# A minibinder for ribosomal protein L13

The binder covers a surface of the 50S ribosomal protein L13, from the DPANN group, where a helix lies beside strands and loops. The patch mixes hydrophobic side chains with charged and polar ones. Every structure and binding outcome here comes from computation, and none from measurement.

Target sequence: MIMVIAINGEGLVLGRLASFTAKKISQENVEIIIYNAKKIVVSGQKKDILRRYQQRRKKGDPIRGPFFPRTSVGIVRRAVRGMLGHTSPKGKARFKLLKVYEREDYGDAKDIIKVEVKTAKALEKSKYMTIGKLSQELGY

Starting binder sequence: GLSEAEIERRLRRQARVLKGPNSERQTEAIRERLRAAYEAGEDSEEAVNRILREGLAEALQEEFEEMQNQ

Predicted complex (target, then binder):
Amino acid sequence: MIMVIAINGEGLVLGRLASFTAKKISQENVEIIIYNAKKIVVSGQKKDILRRYQQRRKKGDPIRGPFFPRTSVGIVRRAVRGMLGHTSPKGKARFKLLKVYEREDYGDAKDIIKVEVKTAKALEKSKYMTIGKLSQELGY
Amino acid sequence: GLSEAEIERRLRRQARVLKGPNSERQTEAIRERLRAAYEAGEDSEEAVNRILREGLAEALQEEFEEMQNQ
């Protein structure tokens, strides 16, 4: 029996959420569901955030890849993937333990540990943009 | 119902997910809730699993909030 943790992504900073998620999956072989992917945030000024993500898209071959994702779900999945060492068989197996949804969704999982984190005080005072807005600005 | 030993075994297994500096305190808090329920006769699989899920959710929320607010 594998533990299933579902995290409401709303208001959570992408980098910290991805690091937390990757650590839990790597250390304890748990399934993690992240939902409300559009409402996850990236800290920093919008201009700097967009510049960084647009540069990531230019590094790949437009036809053959590697493709940087444009969707909210894809952006979140890529952030976690980068921390799991996905090129190895173990890393690929770990990546399968991650599920990401745009809306509240638990798939077929039962007996879920539901994590609801309030918006951080520091985040409320900082500049940020949502993953949903970032996805939209990347053209999708 | 579940025995006291089985309840403790489940707590120890599931609490491994708690990695922060407060993990021992958090685990003990859940143990105290489980002990109180057991003494009140609430030792069903459903009751124990509910207490574990709720306690772990609270602990994981605290761990993340501390990380995000630093």

The binder has 70 residues in three helices. Each round makes one or more swaps in the working design, the best binder so far, and is compared with it. Swaps always belong to the binder, and target residues are marked as such.

## The helices and their contact faces

Q: Round 1 makes Q61G in helix 3. Binder Q61 rests on target V115 and E116 and hydrogen-bonds to the E116 backbone. What does glycine do?

A: Predicted affinity falls sharply, and the binder cannot be placed with confidence. Glycine removes the side chain and tends to loosen helices, and either effect could be responsible.

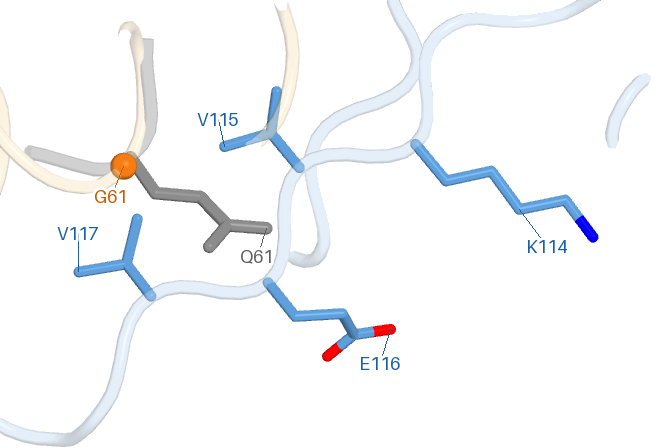
Q61G is overlaid on the earlier pose near target V115 and E116, with the old side chain gray, the new one orange and target residues blue. Throughout, dashed lines are the polar contacts of just the one model drawn; only those that persist from model to model count as bonds in the text.

Q: Round 2 combines V17I/A57M/L60V/F64L. Binder V17 contacts target M3 and K24, A57 grazes target I113 to V115, L60 sits on target I5 and V115, and F64 lies among target L12, R16, L17, F20 and V117. How does the set fare?

A: It is predicted to destabilize the complex greatly. The binder shifts, and none of the new residues holds a steady contact. All remain hydrophobic, which suggests a problem of shape, but no single swap can be blamed.

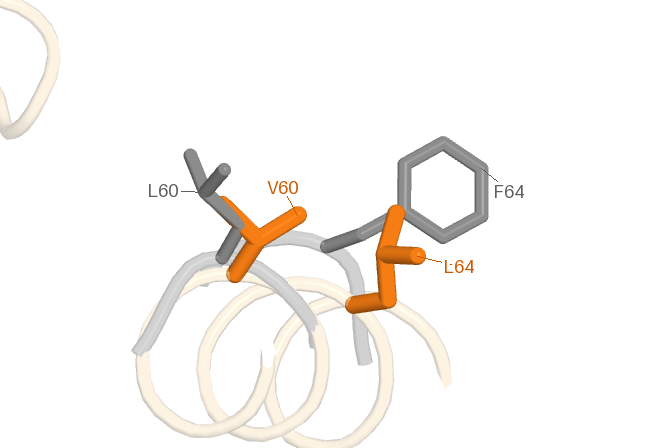
F64L and L60V are shown with the earlier binder superimposed on the new pose.

Q: Round 3 makes E32A in helix 2, where binder E32 has no stable contact with the target. Does it matter?

A: Predicted affinity rises, and E32A joins the working design. The alanine makes no steady contact either, so the interface does not explain the gain.

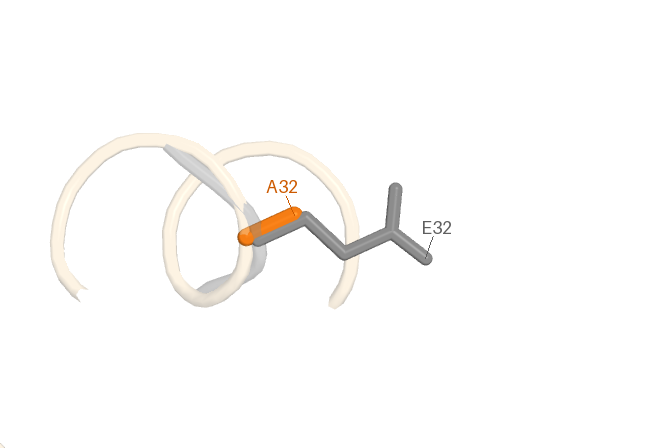
E32A appears with no target residue close enough to draw.

## Along helix 3

Q: Round 4 tries R53Y/A57L/L60I/E65L. Binder R53 forms a salt bridge with target D111 and leans on target I113, A57 and L60 lie by target V115, and E65 touches target V117 and hydrogen-bonds to the target K118 backbone. What follows?

A: Predicted affinity is far lower, with no reliable pose. Removing polar contacts or crowding the target strand could contribute, but the swaps cannot be separated here.

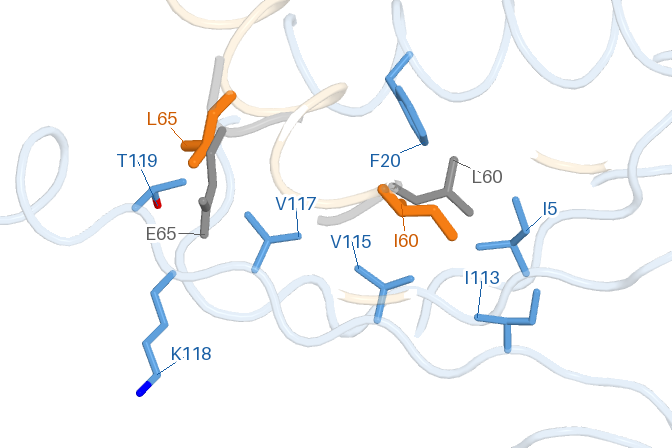
L60I and E65L are shown with target I5, V115, V117 and K118.

Q: Round 5 repeats Q61G, now alongside A32. Binder Q61 still contacts target V115 and E116. What happens in this setting?

A: Predicted affinity again decreases steeply, and the pose is uncertain. Alanine at position 32 apparently does not offset the loss of the glutamine.

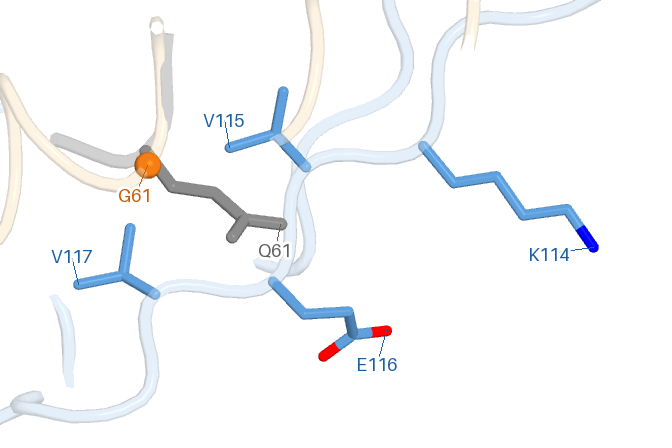
Q61G is laid onto the earlier pose beside target K114 to V117.

Q: Round 6 makes L60V alone, shortening the side chain that sits on target I5 and V115. What is the effect?

A: There is a large fall in predicted affinity. Binder V60 touches target F20 and V115 but no longer I5, and binder R53 loses target I113. Leucine's reach seems to help seat the helix.

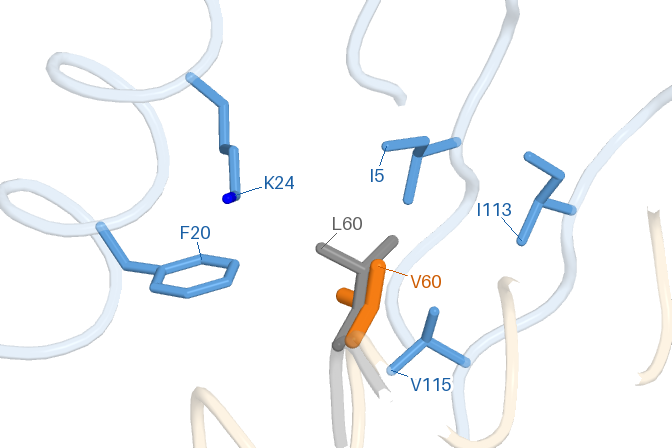
L60V is shown among target I5, F20, I113 and V115.

Q: Round 7 makes Q68D. In the working design, binder Q68 only brushes target L12, V13, R16 and T119. What does a negative charge do here?

A: Predicted affinity is essentially unchanged, and Q68 stays. The aspartate forms a salt bridge with target R16, perhaps repaying little more than the cost of stripping water from the charges.

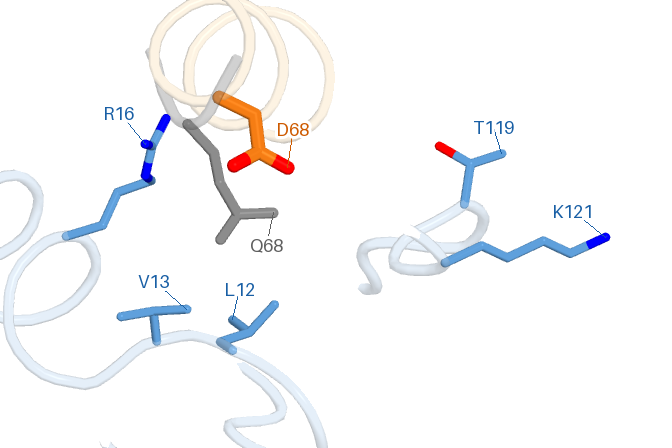
Q68D is shown with target L12, V13, R16 and T119.

Q: Round 8 combines Q14L/F64A/E65D/N69T. Binder Q14 touches target M3, F64 fills the patch around target L12 and F20, E65 meets target V117 and K118, and N69 has no steady partner. How does this go?

A: Predicted affinity is much lower. Binder L14 adds target M1, and D65 and T69 reach target T119, but A64 retains only target F20. The emptied hydrophobic patch is a plausible cause, though F64A is not tested alone.

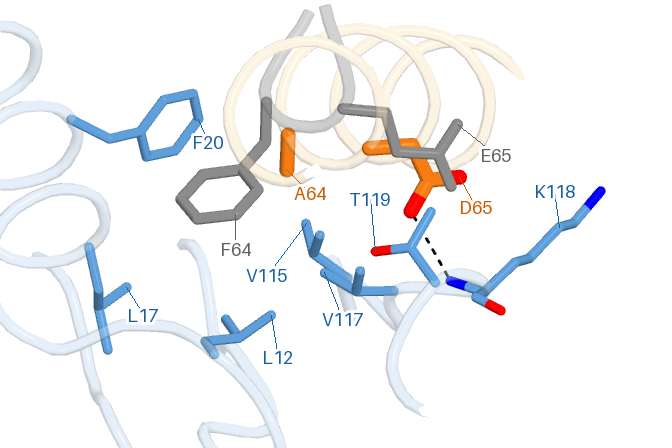
F64A and E65D appear with target L12, L17, F20, V117 and T119.

Q: Round 9 makes F64Y, adding a hydroxyl to the ring that lies among target L12, R16, L17, F20 and V117. What results?

A: The swap is predicted to destabilize the complex severely. No dependable pose emerges, possibly because this largely nonpolar site offers the hydroxyl neither room nor a partner.

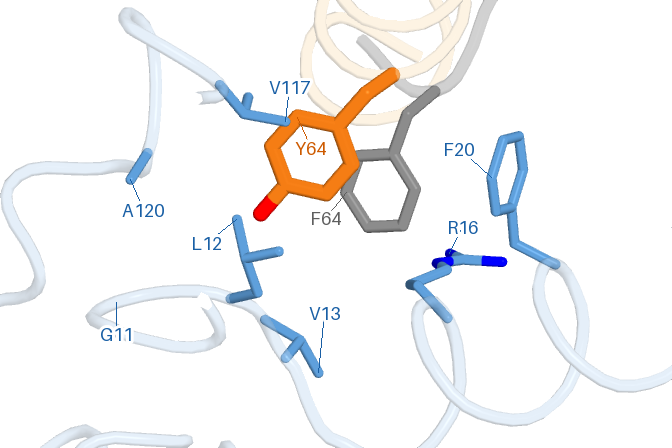
F64Y is overlaid on the earlier pose near target L12, R16, F20 and V117.

## Across the helical bundle

Q: Round 10 makes V17D in helix 1. Binder V17 lies against target M3, and its backbone hydrogen-bonds to target K24. How does aspartate compare?

A: Predicted affinity falls a long way, and the binder's placement becomes uncertain. A charged group is probably a poor neighbor for the nonpolar methionine.

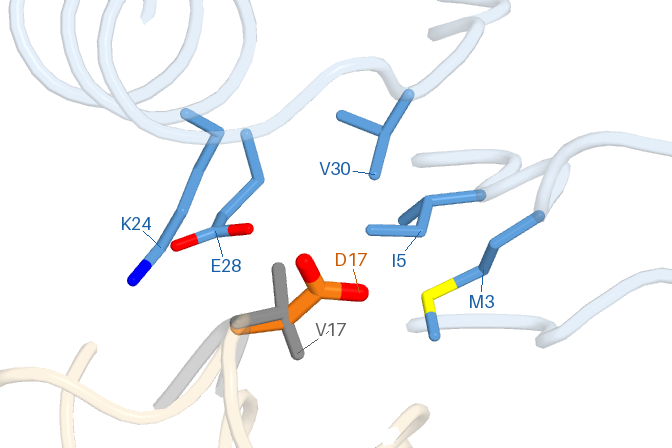
V17D is superimposed on the earlier pose near target M3, K24 and E28.

Q: Round 11 reverses a charge on helix 2 with E39R. Binder E39 has no lasting target contact. What changes?

A: Predicted affinity increases, so the working design now carries E32A/E39R. The arginine also lacks a steady target partner, leaving the gain unexplained by contacts.

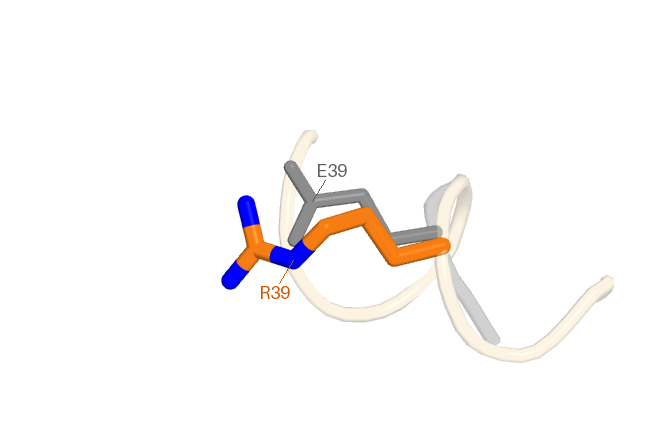
E39R is shown with no target residue in drawing range.

Q: Round 12 combines D43H/Q61G/F64L/M67Y. Binder D43 is in a loop without steady target contact, Q61 meets target V115 and E116, F64 occupies the patch around target L12, and M67 lies on target R16 and F20. What is the outcome?

A: Predicted affinity is higher, and all four swaps are carried forward. Binder Y67 rests on target S19 and F20 and hydrogen-bonds to target K23. Binder L64 keeps target L12, L17, F20 and V117, while binder Q68 settles onto target L12 and V13. Binder G61 only skims the target, and H43 has no steady contact.

The new contacts may compensate for Q61G, which is costly alone, but the credit belongs to the combination.

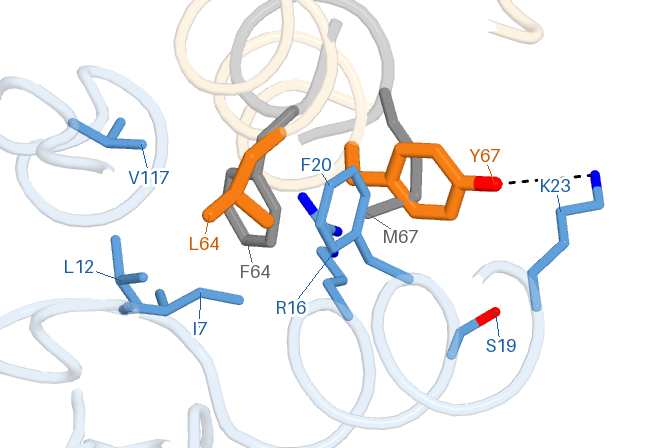
F64L and M67Y are shown with target L12, S19, F20, K23 and V117.

## The end of helix 1 and its loop

Q: Round 13 makes V17Q, replacing the valine on target M3 with a neutral polar residue. How does it fare?

A: Predicted affinity decreases. The backbone hydrogen bond to target K24 survives, but position 17 loses target M3, which binder N49 and R53 now touch. Those contacts seem not to replace valine's nonpolar fit.

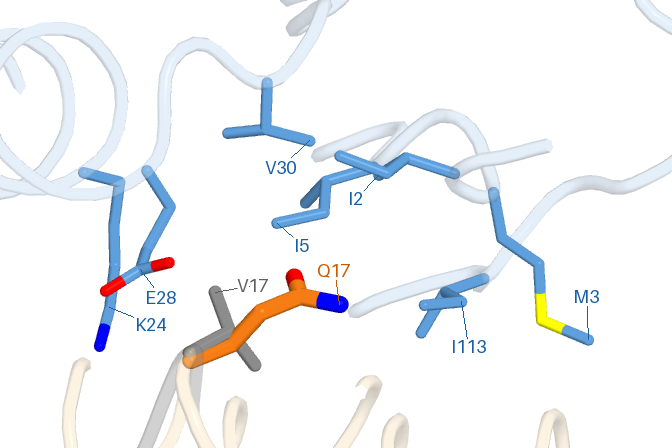
V17Q appears with target M3, K24, E28 and V30.

Q: Round 14 makes L18Q in the loop, where binder L18 has only glancing contact with target K24. What happens?

A: The swap is predicted to destabilize the complex. Binder Q18 has no steady contact, and target M3 trades binder Q14 for binder L56. The leucine may help position this region indirectly.

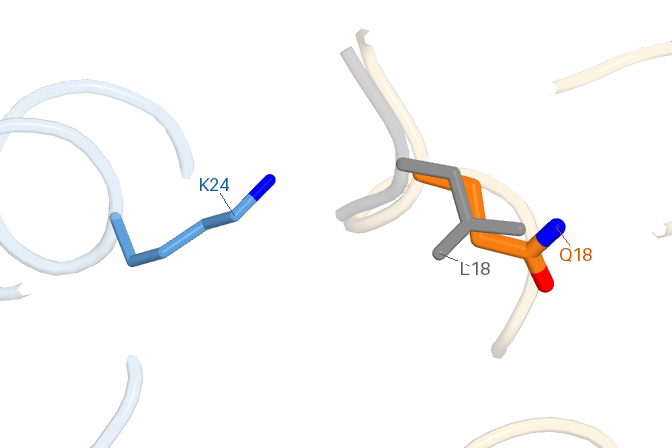
L18Q is shown beside target K24.

## The target strands and their neighbors

Q: Round 15 makes L60W, placing a large ring where leucine meets target I5 and V115. What does the bulk do?

A: Predicted affinity falls steeply. Tryptophan keeps both partners and adds target F20 and K24, but binder V17 loses its hydrogen bond to target K24, K19 loses target Q27, and L64 loses target L17. The ring probably pries nearby contacts apart.

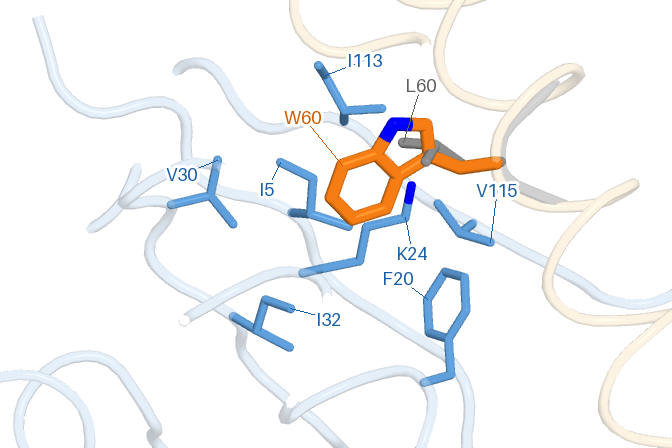
L60W is shown among target I5, F20, K24 and V115.

Q: Round 16 makes A57K. Binder A57 lightly touches target I113, K114 and V115. How does lysine compare?

A: Predicted affinity is lower. Lysine's contact is just as faint, while binder R53 loses its packing against target D111 and I113, and binder L64 loses target L17. The long, charged side chain may disturb how the helix sits.

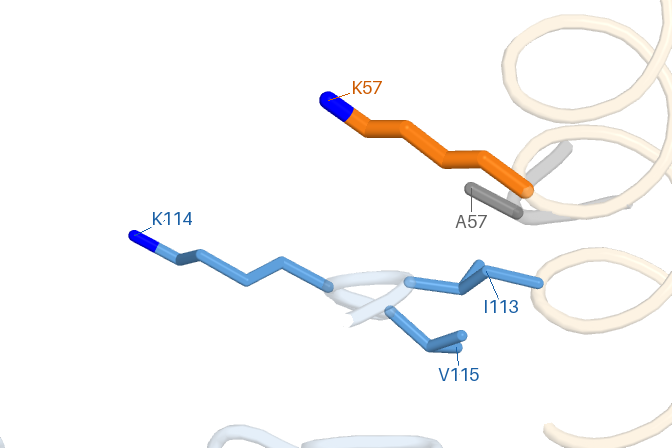
A57K appears beside target I113, K114 and V115.

Q: Round 17 combines K19F/R53F/A57V/Y67F. Binder K19 and R53 form salt bridges with target E28 and D111 respectively, A57 grazes the strand at target I113, and Y67 hydrogen-bonds to target K23. What do nonpolar replacements bring?

A: They bring a decrease in predicted affinity. Binder F53 and V57 touch target I113, and F67 lies on target S19, F20 and K23, but F19 makes little contact. Losing the salt bridges and tyrosine's hydrogen bond may outweigh the new packing, though each swap's share is unknown.

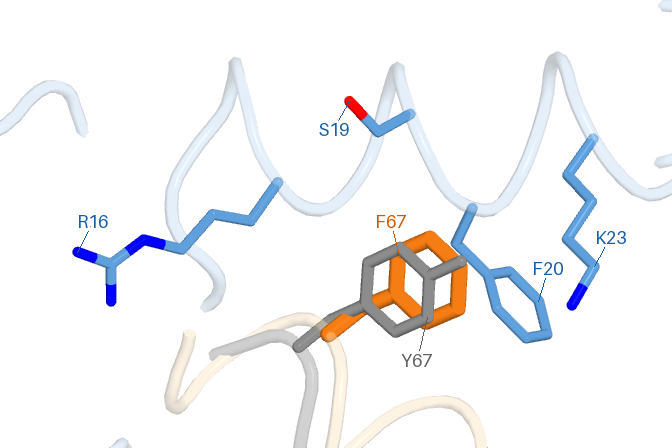
Y67F is shown with target R16, S19, F20 and K23.

Q: Round 18 makes A57S, adding a hydroxyl to the alanine that skims target I113 to V115. What is the effect?

A: Predicted affinity holds about level, and A57 stays. Serine hydrogen-bonds to the target K114 backbone while binder L64 loses target L17, so gain and loss may cancel.

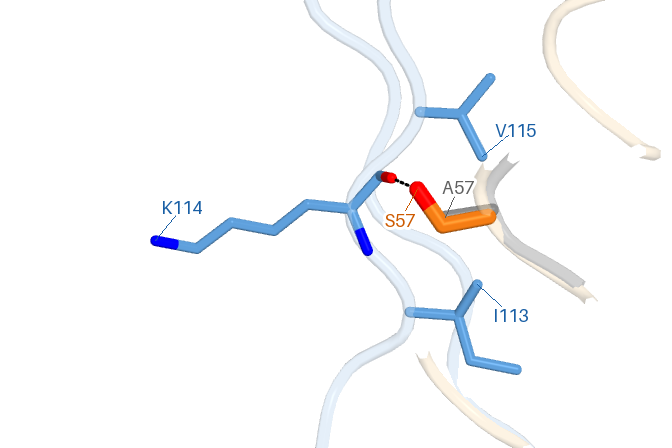
A57S is shown next to target I113, K114 and V115.

Q: Round 19 makes V17F, enlarging the residue that contacts target M3 and K24. How does a ring do here?

A: Predicted affinity falls. Phenylalanine keeps those contacts and adds target E28 and V30, but binder K19 loses its packing against target Q27 and E28, as does binder R53 against target D111. The ring seems to gain space at its neighbors' expense.

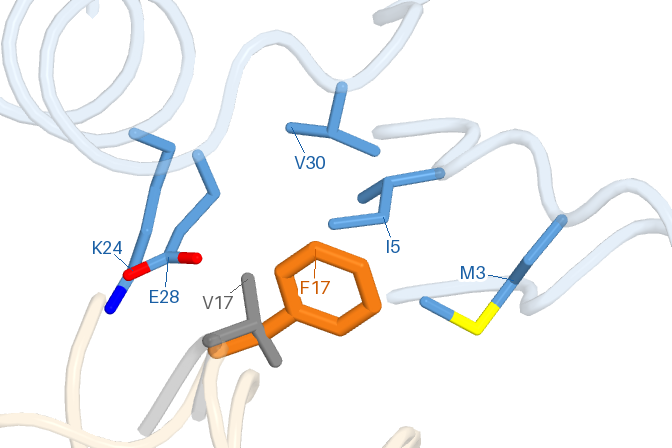
V17F appears with target M3, K24, E28 and V30.

## The whole interface

The best design comes from round 12 and carries E32A/E39R/D43H/Q61G/F64L/M67Y. Its predicted affinity is far higher than the starting binder's, and its interface is modelled with confidence.

Final binder sequence: GLSEAEIERRLRRQARVLKGPNSERQTEAIRARLRAAYRAGEHSEEAVNRILREGLAEALGEELEEYQNQ

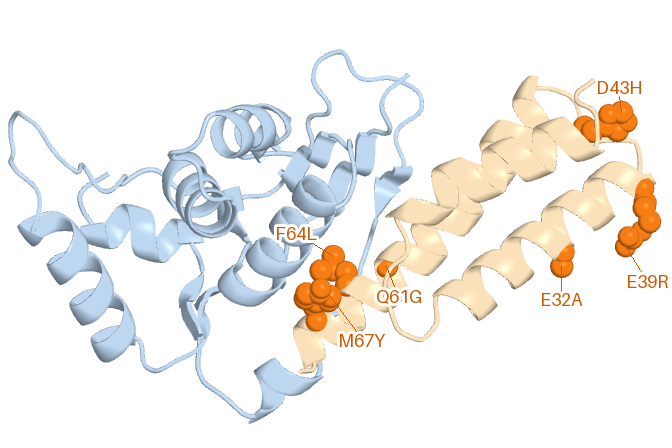
The final complex shows the target in pale blue and the binder in pale orange, with side chains that differ from the start as orange spheres.

The predictions favor an interface carried mainly by helix 3, with hydrophobic side chains of matching size. Binder position 60 prefers leucine against target I5 and V115 to either smaller valine or larger tryptophan, with binder L56 covering target I113 nearby. Position 64 suits a sizeable nonpolar residue against target L12, L17, F20 and V117: phenylalanine, or leucine within the final combination. In that combination, binder Y67 spans target S19, F20 and K23. On helix 1, compact V17 against target M3 is favored over charged, polar or aromatic replacements, and neighboring L18 over glutamine.

Around this center, the favored design keeps salt bridges from binder K19, R53 and E63 to target E28, D111 and K24 respectively, and a small residue at position 57. It also benefits from A32 and R39, for reasons the contacts do not reveal.

The predictions argue against tyrosine at 64, lysine at 57, glycine at 61 as a lone swap, and replacing several polar contacts with hydrophobic ones at once. An added contact need not raise predicted affinity, especially when it displaces those already present.